# Editing a minibinder against SecD

The target is preprotein translocase subunit SecD from Pseudomonadota, possibly just one domain of it.

Target sequence: MKASDILPDDVNSTYFAGLNVRKGTVAAFLHNARTWSESTSEEERAKAERDIIESLPALRALGLFDVLAIKDARLCALVNAH

Starting binder: SKTIRDYRDDLFEILADGARDYIRSAVEEAAEEAEEEDDDEDDADIFDRAVLRGIARYLASKS

The two are predicted to dock like this:
């Protein structure tokens, strides 16, 4: 039996161990968090908020918030509400 | 465009404590390796992988 498997070519279900964790998932979160906190554009802040919320399942799967704490209370409240 | 070290600075401006030293060390290691390698991989991807490596090292240290 040969399951040399699937991994090299068509695995989208690989756990996010540096292979396909949505290119720049952590980096994108940091960008969105900065935009949400600092931008003067309501439209930019609203988009950043949506993008943060959409990224939370992936970030939790990575364990990011299990090992680091969010410093900003407003951002922490946003993340915890979703 | 942001470098790996720029992403590190952003990370620790927004997040703190816990695995900070493990993640910082893993990210610096990755930045040094990227400087030495002839590799076109995107810095954001390298940074994300380094964060995951630091998390894994931290969790291993707790067991």
């Amino acid at each position: 039996m040969k399951a040399s498997d699937i991994l090299p070519d068509d695995v989208n279900s690989t756990y996010f161990a540096g292979l396909n964790v949505r290119k720049g998932t952590v980096a994108a979160f940091l960008h969105n968090a900065r935009t949400w906190s600092e931008s003067t554009s309501e439209e930019e802040r609203a988009k950043a908020e949506r993008d943060i919320i959409e990224s939370l399942p992936a970030l939790r799967a990575l364990g990011l918030f299990d090992v680091l704490a969010i410093k900003d209370a407003r951002l922490c409240a946003l993340v915890n509400a979703h | 465009s942001k470098t790996i070290r720029d992403y590190r600075d952003d990370l620790f401006e927004i997040l703190a404590d816990g695995a900070r030293d493990y993640i910082r060390s893993a990210v610096e290691e990755a930045a040094e390796e990227a400087e030495e390698e002839d590799d076109d991989e995107d810095d954001a991807d390298i940074f994300d992988r380094a964060v995951l490596r630091g998390i894994a090292r931290y969790l291993a240290s707790k067991s």

All structures and outcomes below come from computational predictions evaluated at the binding interface, and none was measured.

## Contacts from binder helices 2 and 3

In trial 1, the Arg20Trp/Val51Pro variant was predicted to bind less well than the reference, meaning the best design so far (here, the starting binder). Binder Arg20 in helix 2 had only grazed target Leu68, and Val51 in helix 3 had grazed target Leu64. The variant could not be placed reliably, so its contacts are unknown. Proline may have disrupted helix 3, or the large indole may have crowded the interface.

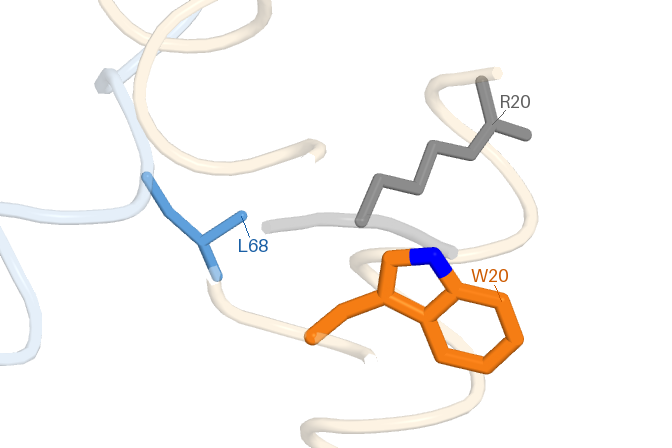
Arg20Trp near target Leu68, with the variant laid onto the earlier pose, the old side chain in gray, the new one in orange and the target in blue. These views use one predicted model apiece and draw its polar contacts as dashes; a bond that most other predictions lack is treated as absent in the text.

Trial 2 set Glu13Gln/Asp48Glu against the reference, and predicted binding was a tie. Binder Glu13 had formed a salt bridge with target Arg34, while Asp48 hydrogen-bonded to the target backbone from Gly24 through Ala27. A short carboxylate suits such a site, where a helix begins and leaves backbone NH groups exposed. The variant's pose was uncertain, so the tie does not show that the longer glutamate could do the same job.

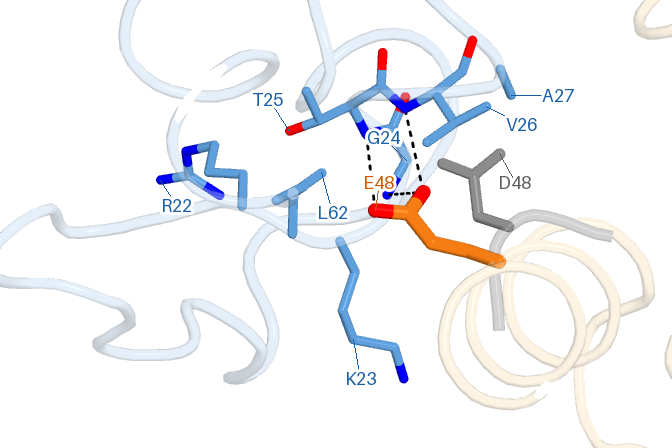
Asp48Glu beside target Arg22 through Ala27 and Leu62.

## Helix 1 and the loop that follows it

With Phe12Ile/Glu13Asp in trial 3, predicted affinity stayed where it was. Binder position 12 kept its hydrogen bond to target Lys71, which used the binder's backbone and so needed no aromatic ring. Asp13 preserved the salt bridge with target Arg34. Nearby packing shifted, with binder Leu15 gaining target Leu30 and losing Phe65, but with no clear net effect.

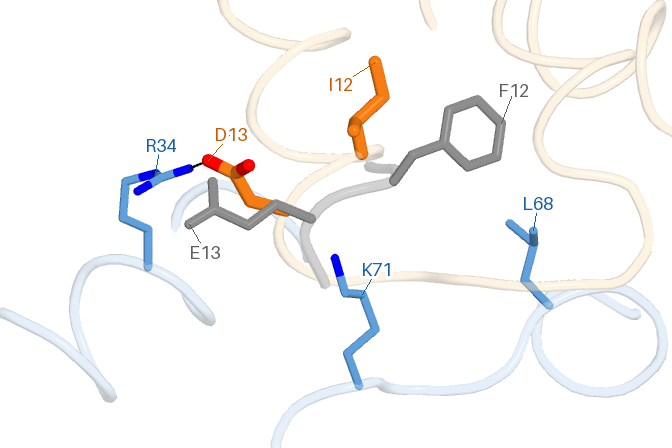
Phe12Ile and Glu13Asp with target Arg34, Leu68 and Lys71.

After Ile14Asp/Asp17Val in trial 4, the modelled interface was plausibly less stable. Binder Ile14, at the end of helix 1, had rested against target Leu30 and Ala33 and made a backbone hydrogen bond with Lys71. Asp17 in the binder's loop had only brushed target Val67 and Leu68. No dependable pose emerged. Placing a charge against nonpolar residues is a likely cost, although the effect of Val17 cannot be separated from it.

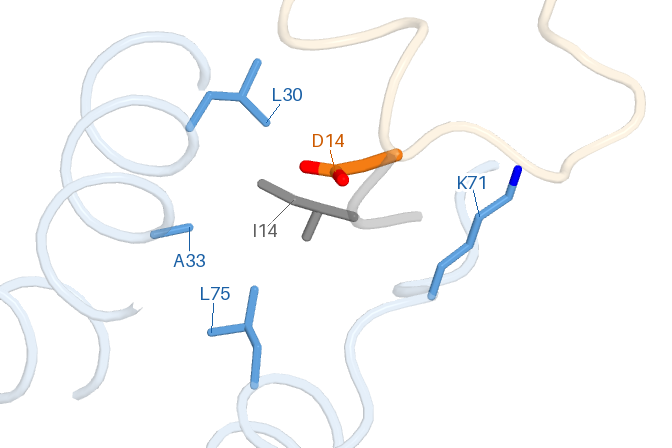
Ile14Asp among target Leu30, Ala33, Lys71 and Leu75.

In trial 5, the Leu15Glu/Ile23Val variant matched the reference in predicted binding. Binder Leu15 had nestled among target Leu64, Phe65, Leu68, Ala69 and Ile70, and Ile23 had leaned on Leu68. The variant docked differently: both new residues touched target Val67, and Glu15 also made a backbone hydrogen bond with it. The tie therefore belonged to another arrangement and is no evidence that the original hydrophobic pocket accepts a charge.

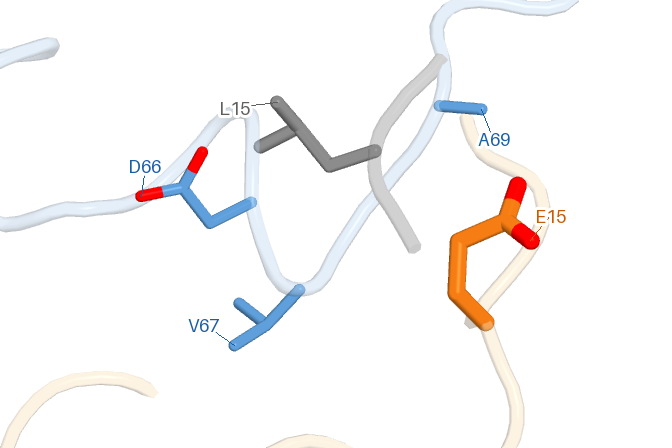
Leu15Glu near target Asp66, Val67 and Ala69, with the old binder laid onto the new pose.

Trial 6 compared Ile14Ser/Ala19Phe with the reference, and the predicted advantage went to the reference. Serine removed most of the nonpolar side chain that had met target Leu30 and Ala33. Phenylalanine added bulk where binder Ala19 had sat against target Val67, close enough for their backbones to hydrogen-bond. Either edit could have hurt, and the pose was too uncertain to tell which.

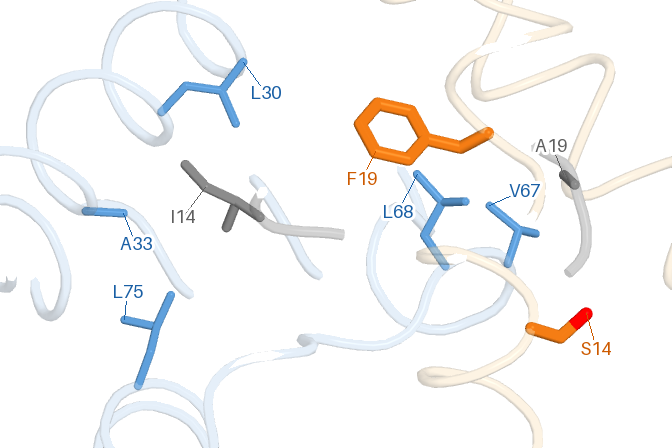
Ile14Ser and Ala19Phe with target Leu30, Ala33, Val67, Leu68 and Leu75, the variant laid onto the earlier pose.

With Leu11Tyr/Ala16Met in trial 7, computed affinity fell. Binder Leu11 had contacted target Leu30 and Leu68, while Ala16 had paired its backbone with target Ala69 and touched Lys71. Both replacements were larger and may have been hard to fit where the chains ran so close. This remains a guess, since the prediction did not settle on a pose.

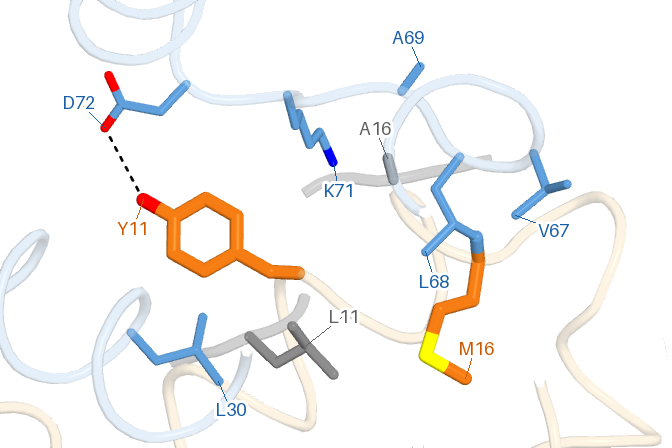
Leu11Tyr and Ala16Met with target Leu30, Val67, Leu68, Ala69, Lys71 and Asp72.

## The edge around target Arg34

After Asp10Gln/Arg49Thr in trial 8, the predicted interface was plausibly as stable as before. Binder Gln10 still lay against target Leu30 but lacked the salt bridge that Asp10 had made with Arg34. Binder Lys2 also no longer sat near that arginine, so relief of like-charge repulsion may have offset the loss. Position 49 in helix 3 had no consistent target contact before or after.

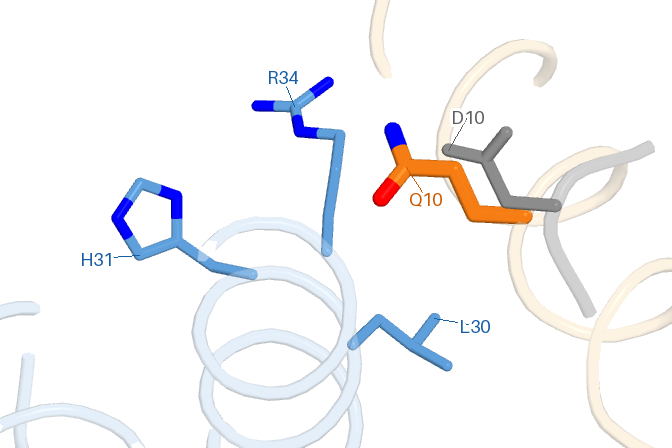
Asp10Gln beside target Leu30, His31 and Arg34.

In trial 9, the Tyr7His/Asp10Asn variant was expected to bind on a par with the reference. Binder His7 kept the tyrosine's contact with target Ala27, and Asn10 stayed against Leu30. Again both the salt bridge to target Arg34 and the close approach of binder Lys2 disappeared. Together with trial 8, this suggests that the charge at position 10 was dispensable.

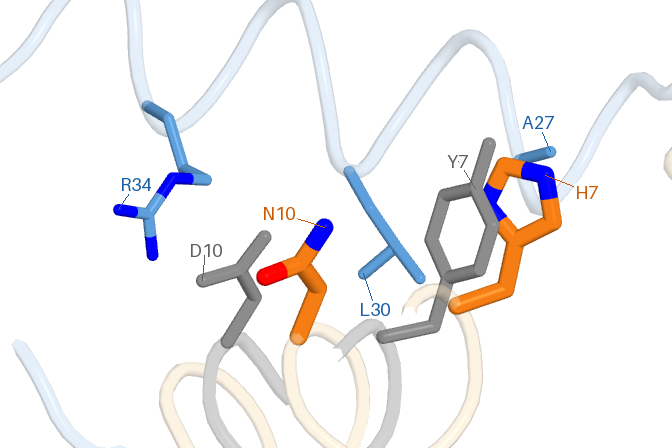
Tyr7His and Asp10Asn with target Ala27, Leu30 and Arg34.

## Helix 3 and the target's nonpolar surface

Trial 10 put Phe12Met/Tyr58Leu against the reference, and predicted binding came out even. Binder Met12 kept the backbone hydrogen bond to target Lys71, and Leu58 covered target Val67 as the tyrosine had. Binder Val51 gained a contact with target Val26, while Leu15 lost Phe65 and the packing of Ala19 against Val67 went too. Neither aromatic ring appeared essential.

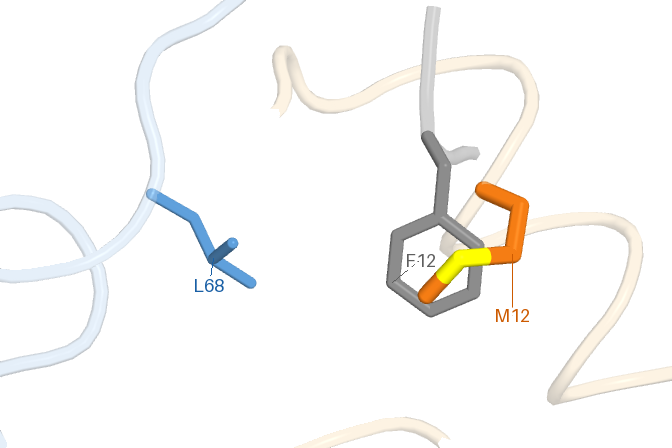
Phe12Met near target Leu68.

With Arg20Ala/Leu52Ile in trial 11, predicted affinity rose, and this variant became the reference. Binder Ala20 skimmed target Leu68 just as the arginine had, and Ile52 met the same target residues as leucine, Phe16 and Leu62. The only other change was that binder Leu11 lost its contact with target Leu68, so the contacts do not explain the gain. Removing a long, charged side chain may have helped, or isoleucine may have fitted more snugly.

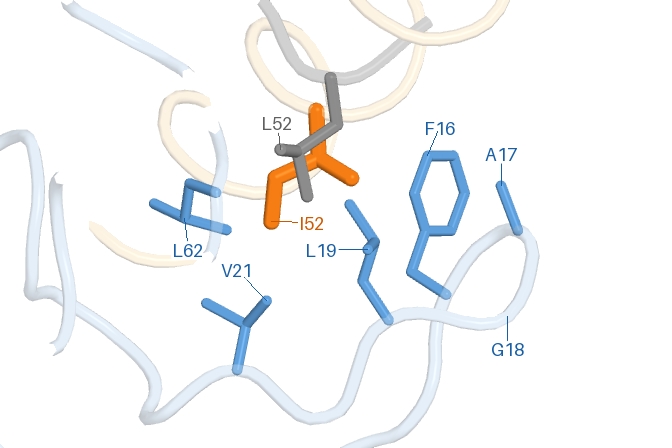
Leu52Ile beside target Phe16, Leu19, Val21 and Leu62.

## Along target Ala69 to Leu75

After Ile14Leu/Ala16Asp in trial 12, the modelled interface was plausibly much more stable, and both edits were carried into the reference. Binder Leu14 kept the backbone hydrogen bond with target Lys71 but reached Leu75, whereas isoleucine had touched Leu30. Asp16 kept the backbone bond with target Ala69 and gave up alanine's contact with Lys71. Binder Phe47 also lost target Ala27.

Leucine branches farther from the backbone than isoleucine, which may have let it reach Leu75. Aspartate could suit the neighborhood of the positive Lys71, though no salt bridge was seen. Neither edit was tested alone, so the gain belongs to the pair.

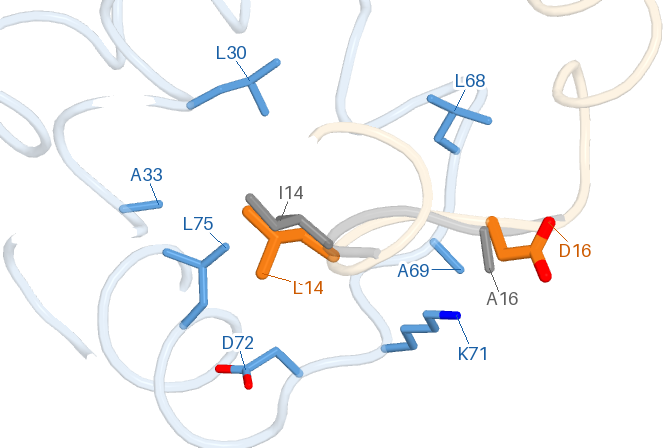
Ile14Leu and Ala16Asp with target Leu30, Ala33, Ala69, Lys71 and Leu75.

In trial 13, the Leu14Phe/Leu15Glu variant fell far short of the reference in predicted binding. The pose shifted, and binder Phe14 lay on target Leu68, having lost both Leu75 and the backbone bond with Lys71. Binder Asp9 and Leu11 bonded to that lysine instead. Glu15 left the hydrophobic pocket for target Val67, as in trial 5. That earlier move had ended in a tie, but with a different partner edit and before Leu14 and Asp16 were in place, so there may now have been more to lose by shifting.

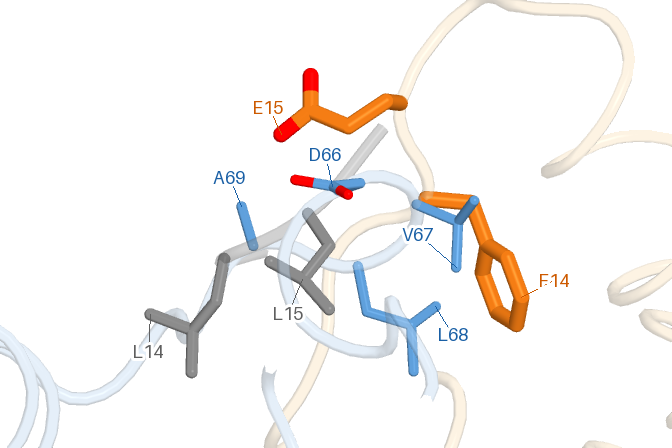
Leu14Phe and Leu15Glu near target Asp66 through Ala69, with the old binder laid onto the new pose.

Trial 14 weighed Leu11Gln/Phe12Trp against the reference, which held a large predicted advantage. Binder Leu11 had supplied a nonpolar contact with target Leu30, and Phe12 a backbone bond to Lys71. The variant had no trustworthy pose. Isoleucine and methionine had been tolerated at position 12, so the polar Gln11 is a reasonable suspect, but tryptophan could also have been too large.

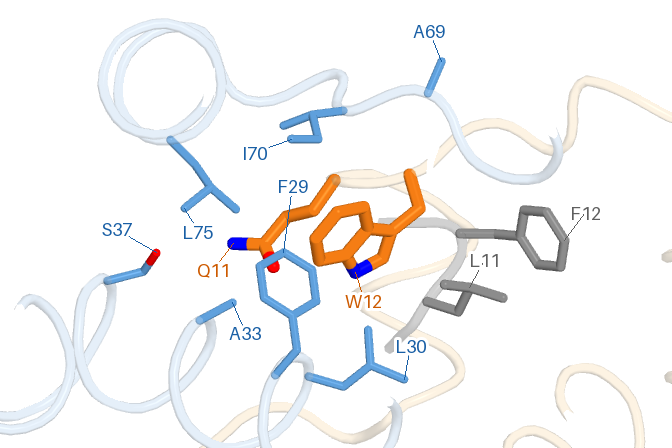
Leu11Gln and Phe12Trp with target Phe29, Leu30, Ala33, Ala69, Ile70 and Leu75.

## Around target Lys23 and Leu62 to Ile70

With Asp45Glu/Ile52Tyr in trial 15, expected affinity was essentially unchanged. Binder Glu45 retained the salt bridge that Asp45 made with target Lys23 in the reference, and also touched target Leu7. Where Ile52 now contacted only target Leu62, Tyr52 also reached Phe16 and hydrogen-bonded to the backbone of Arg22. This edge evidently had room for larger residues, but the added contacts brought no clear benefit, and the edits were not kept.

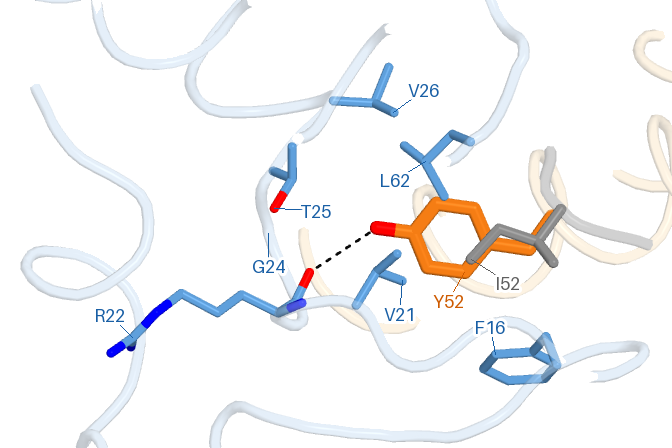
Ile52Tyr with target Phe16, Val21, Arg22 and Leu62.

After Leu14Glu/Ile55Val in trial 16, the computed interface was plausibly far less stable. Binder Glu14 kept the backbone bond with target Lys71 but exchanged Leu75 for Leu30, putting a charged residue against a nonpolar one. The shorter Val55 in helix 3 still touched target Val67 but no longer reached Leu64. Both edits gave up hydrophobic contact, and the surviving backbone bond apparently could not compensate.

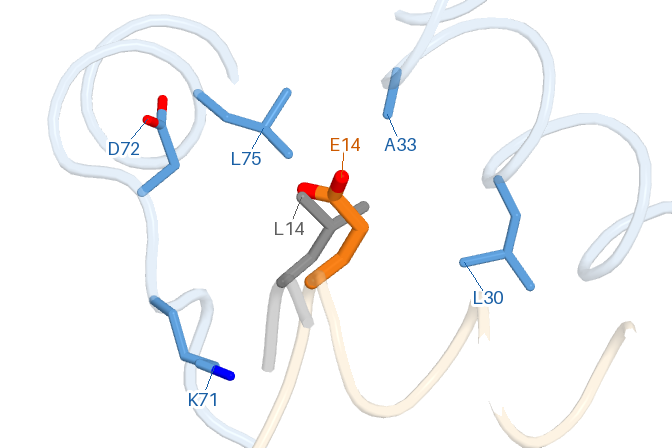
Leu14Glu among target Leu30, Ala33, Lys71, Asp72 and Leu75.

In trial 17, the Ala19Lys/Ala20Val variant was predicted to bind much more weakly than the reference. Binder Lys19 lost alanine's backbone bond and packing with target Val67, and only brushed that residue and Asp66. Val20 made fuller contact than alanine, meeting target Val67 and Leu68. Despite some new contacts nearby, binder Leu14 lost target Leu75, Leu15 lost Leu64, and Leu59 lost Val67. The added bulk may have pushed the loop out of its close fit.

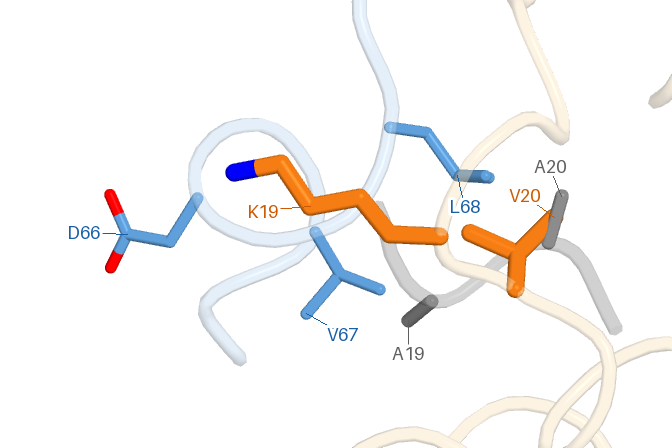
Ala19Lys and Ala20Val beside target Asp66, Val67 and Leu68.

Trial 18 tested Phe12Gln/Leu15Met against the reference, and predicted binding favored the reference. Binder Gln12 preserved the backbone bond to target Lys71. Met15 stayed among target Leu64, Phe65 and Leu68 but traded Ile70 for Ala69. Binder Leu14 again moved from target Leu75 to Leu30, and Leu59 lost Val67, while helix 3 gained contacts with Val26 and Ala27. Methionine may have filled the pocket less well, though the polar residue at 12 could share the blame.

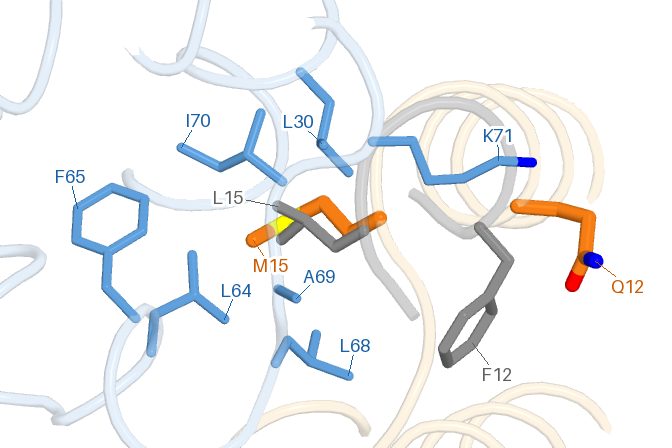
Phe12Gln and Leu15Met with target Leu30, Leu64, Phe65 and Leu68 through Lys71.

With Leu15Val/Phe47Leu in trial 19, predicted affinity dropped sharply. Binder Val15 touched target Leu68, Ala69 and Ile70 but no longer reached Leu64 or Phe65. Leu47 kept target Val26 and picked up Ala27, but lost the phenylalanine's contact with Leu30. Binder Leu59 also came away from target Val67. Shrinking both side chains probably left the hydrophobic center underfilled, despite new contacts from binder Asp48 and Val51.

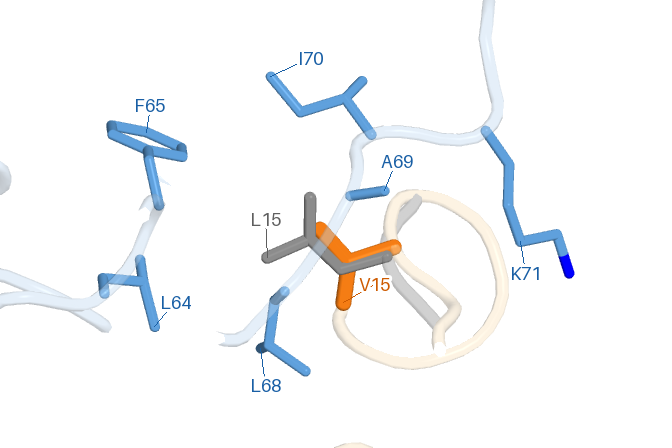
Leu15Val with target Leu64, Phe65 and Leu68 through Lys71.

## What this target wants from a binder

The best design overall came from trial 12. It carried Ile14Leu/Ala16Asp/Arg20Ala/Leu52Ile, had a confidently modelled interface and was predicted to bind far better than the starting binder.

Final binder: SKTIRDYRDDLFELLDDGAADYIRSAVEEAAEEAEEEDDDEDDADIFDRAVIRGIARYLASKS

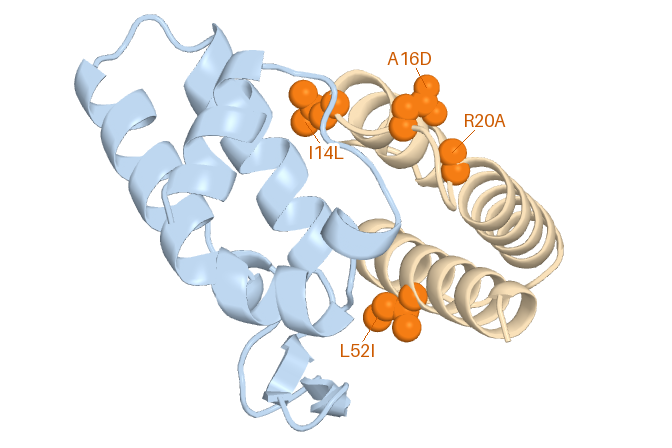
The whole final complex, with the target in pale blue, the binder in pale orange and the side chains that differ from the start as orange spheres.

Because edits came in pairs, preferences at single positions are inferences. The predictions favor a binder that runs closely along the target's loop, with binder positions 12 and 14 hydrogen-bonding through their backbones to Lys71, position 16 to Ala69 and position 19 to Val67. The best combination had aspartate at 16 and small alanines at 19 and 20.

They also favor well-fitted hydrophobic side chains around those bonds. Binder Leu14 reached target Leu75, and Leu15 filled the pocket of Leu64, Phe65, Leu68 and Ile70. Binder Leu11 and Phe47 covered target Leu30, Ile52 met Leu62, and Ile55 spanned Leu64 and Val67. On the polar side, the best design kept binder Asp48 against the target backbone from Gly24 to Ala27, with an acidic residue at 45 facing Lys23.

Binder positions 7, 10, 13 and 58 tolerated the replacements tried, as did position 12 for medium-sized nonpolar residues and position 52 for tyrosine. The predictions argue against polar or aromatic residues at 11 and 14, bulk at 19 and 20, proline within helix 3, and smaller side chains at 15, 47 and 55. Glutamate at 15 is also best avoided if this pose is to be kept, since the binder docked differently whenever it was present.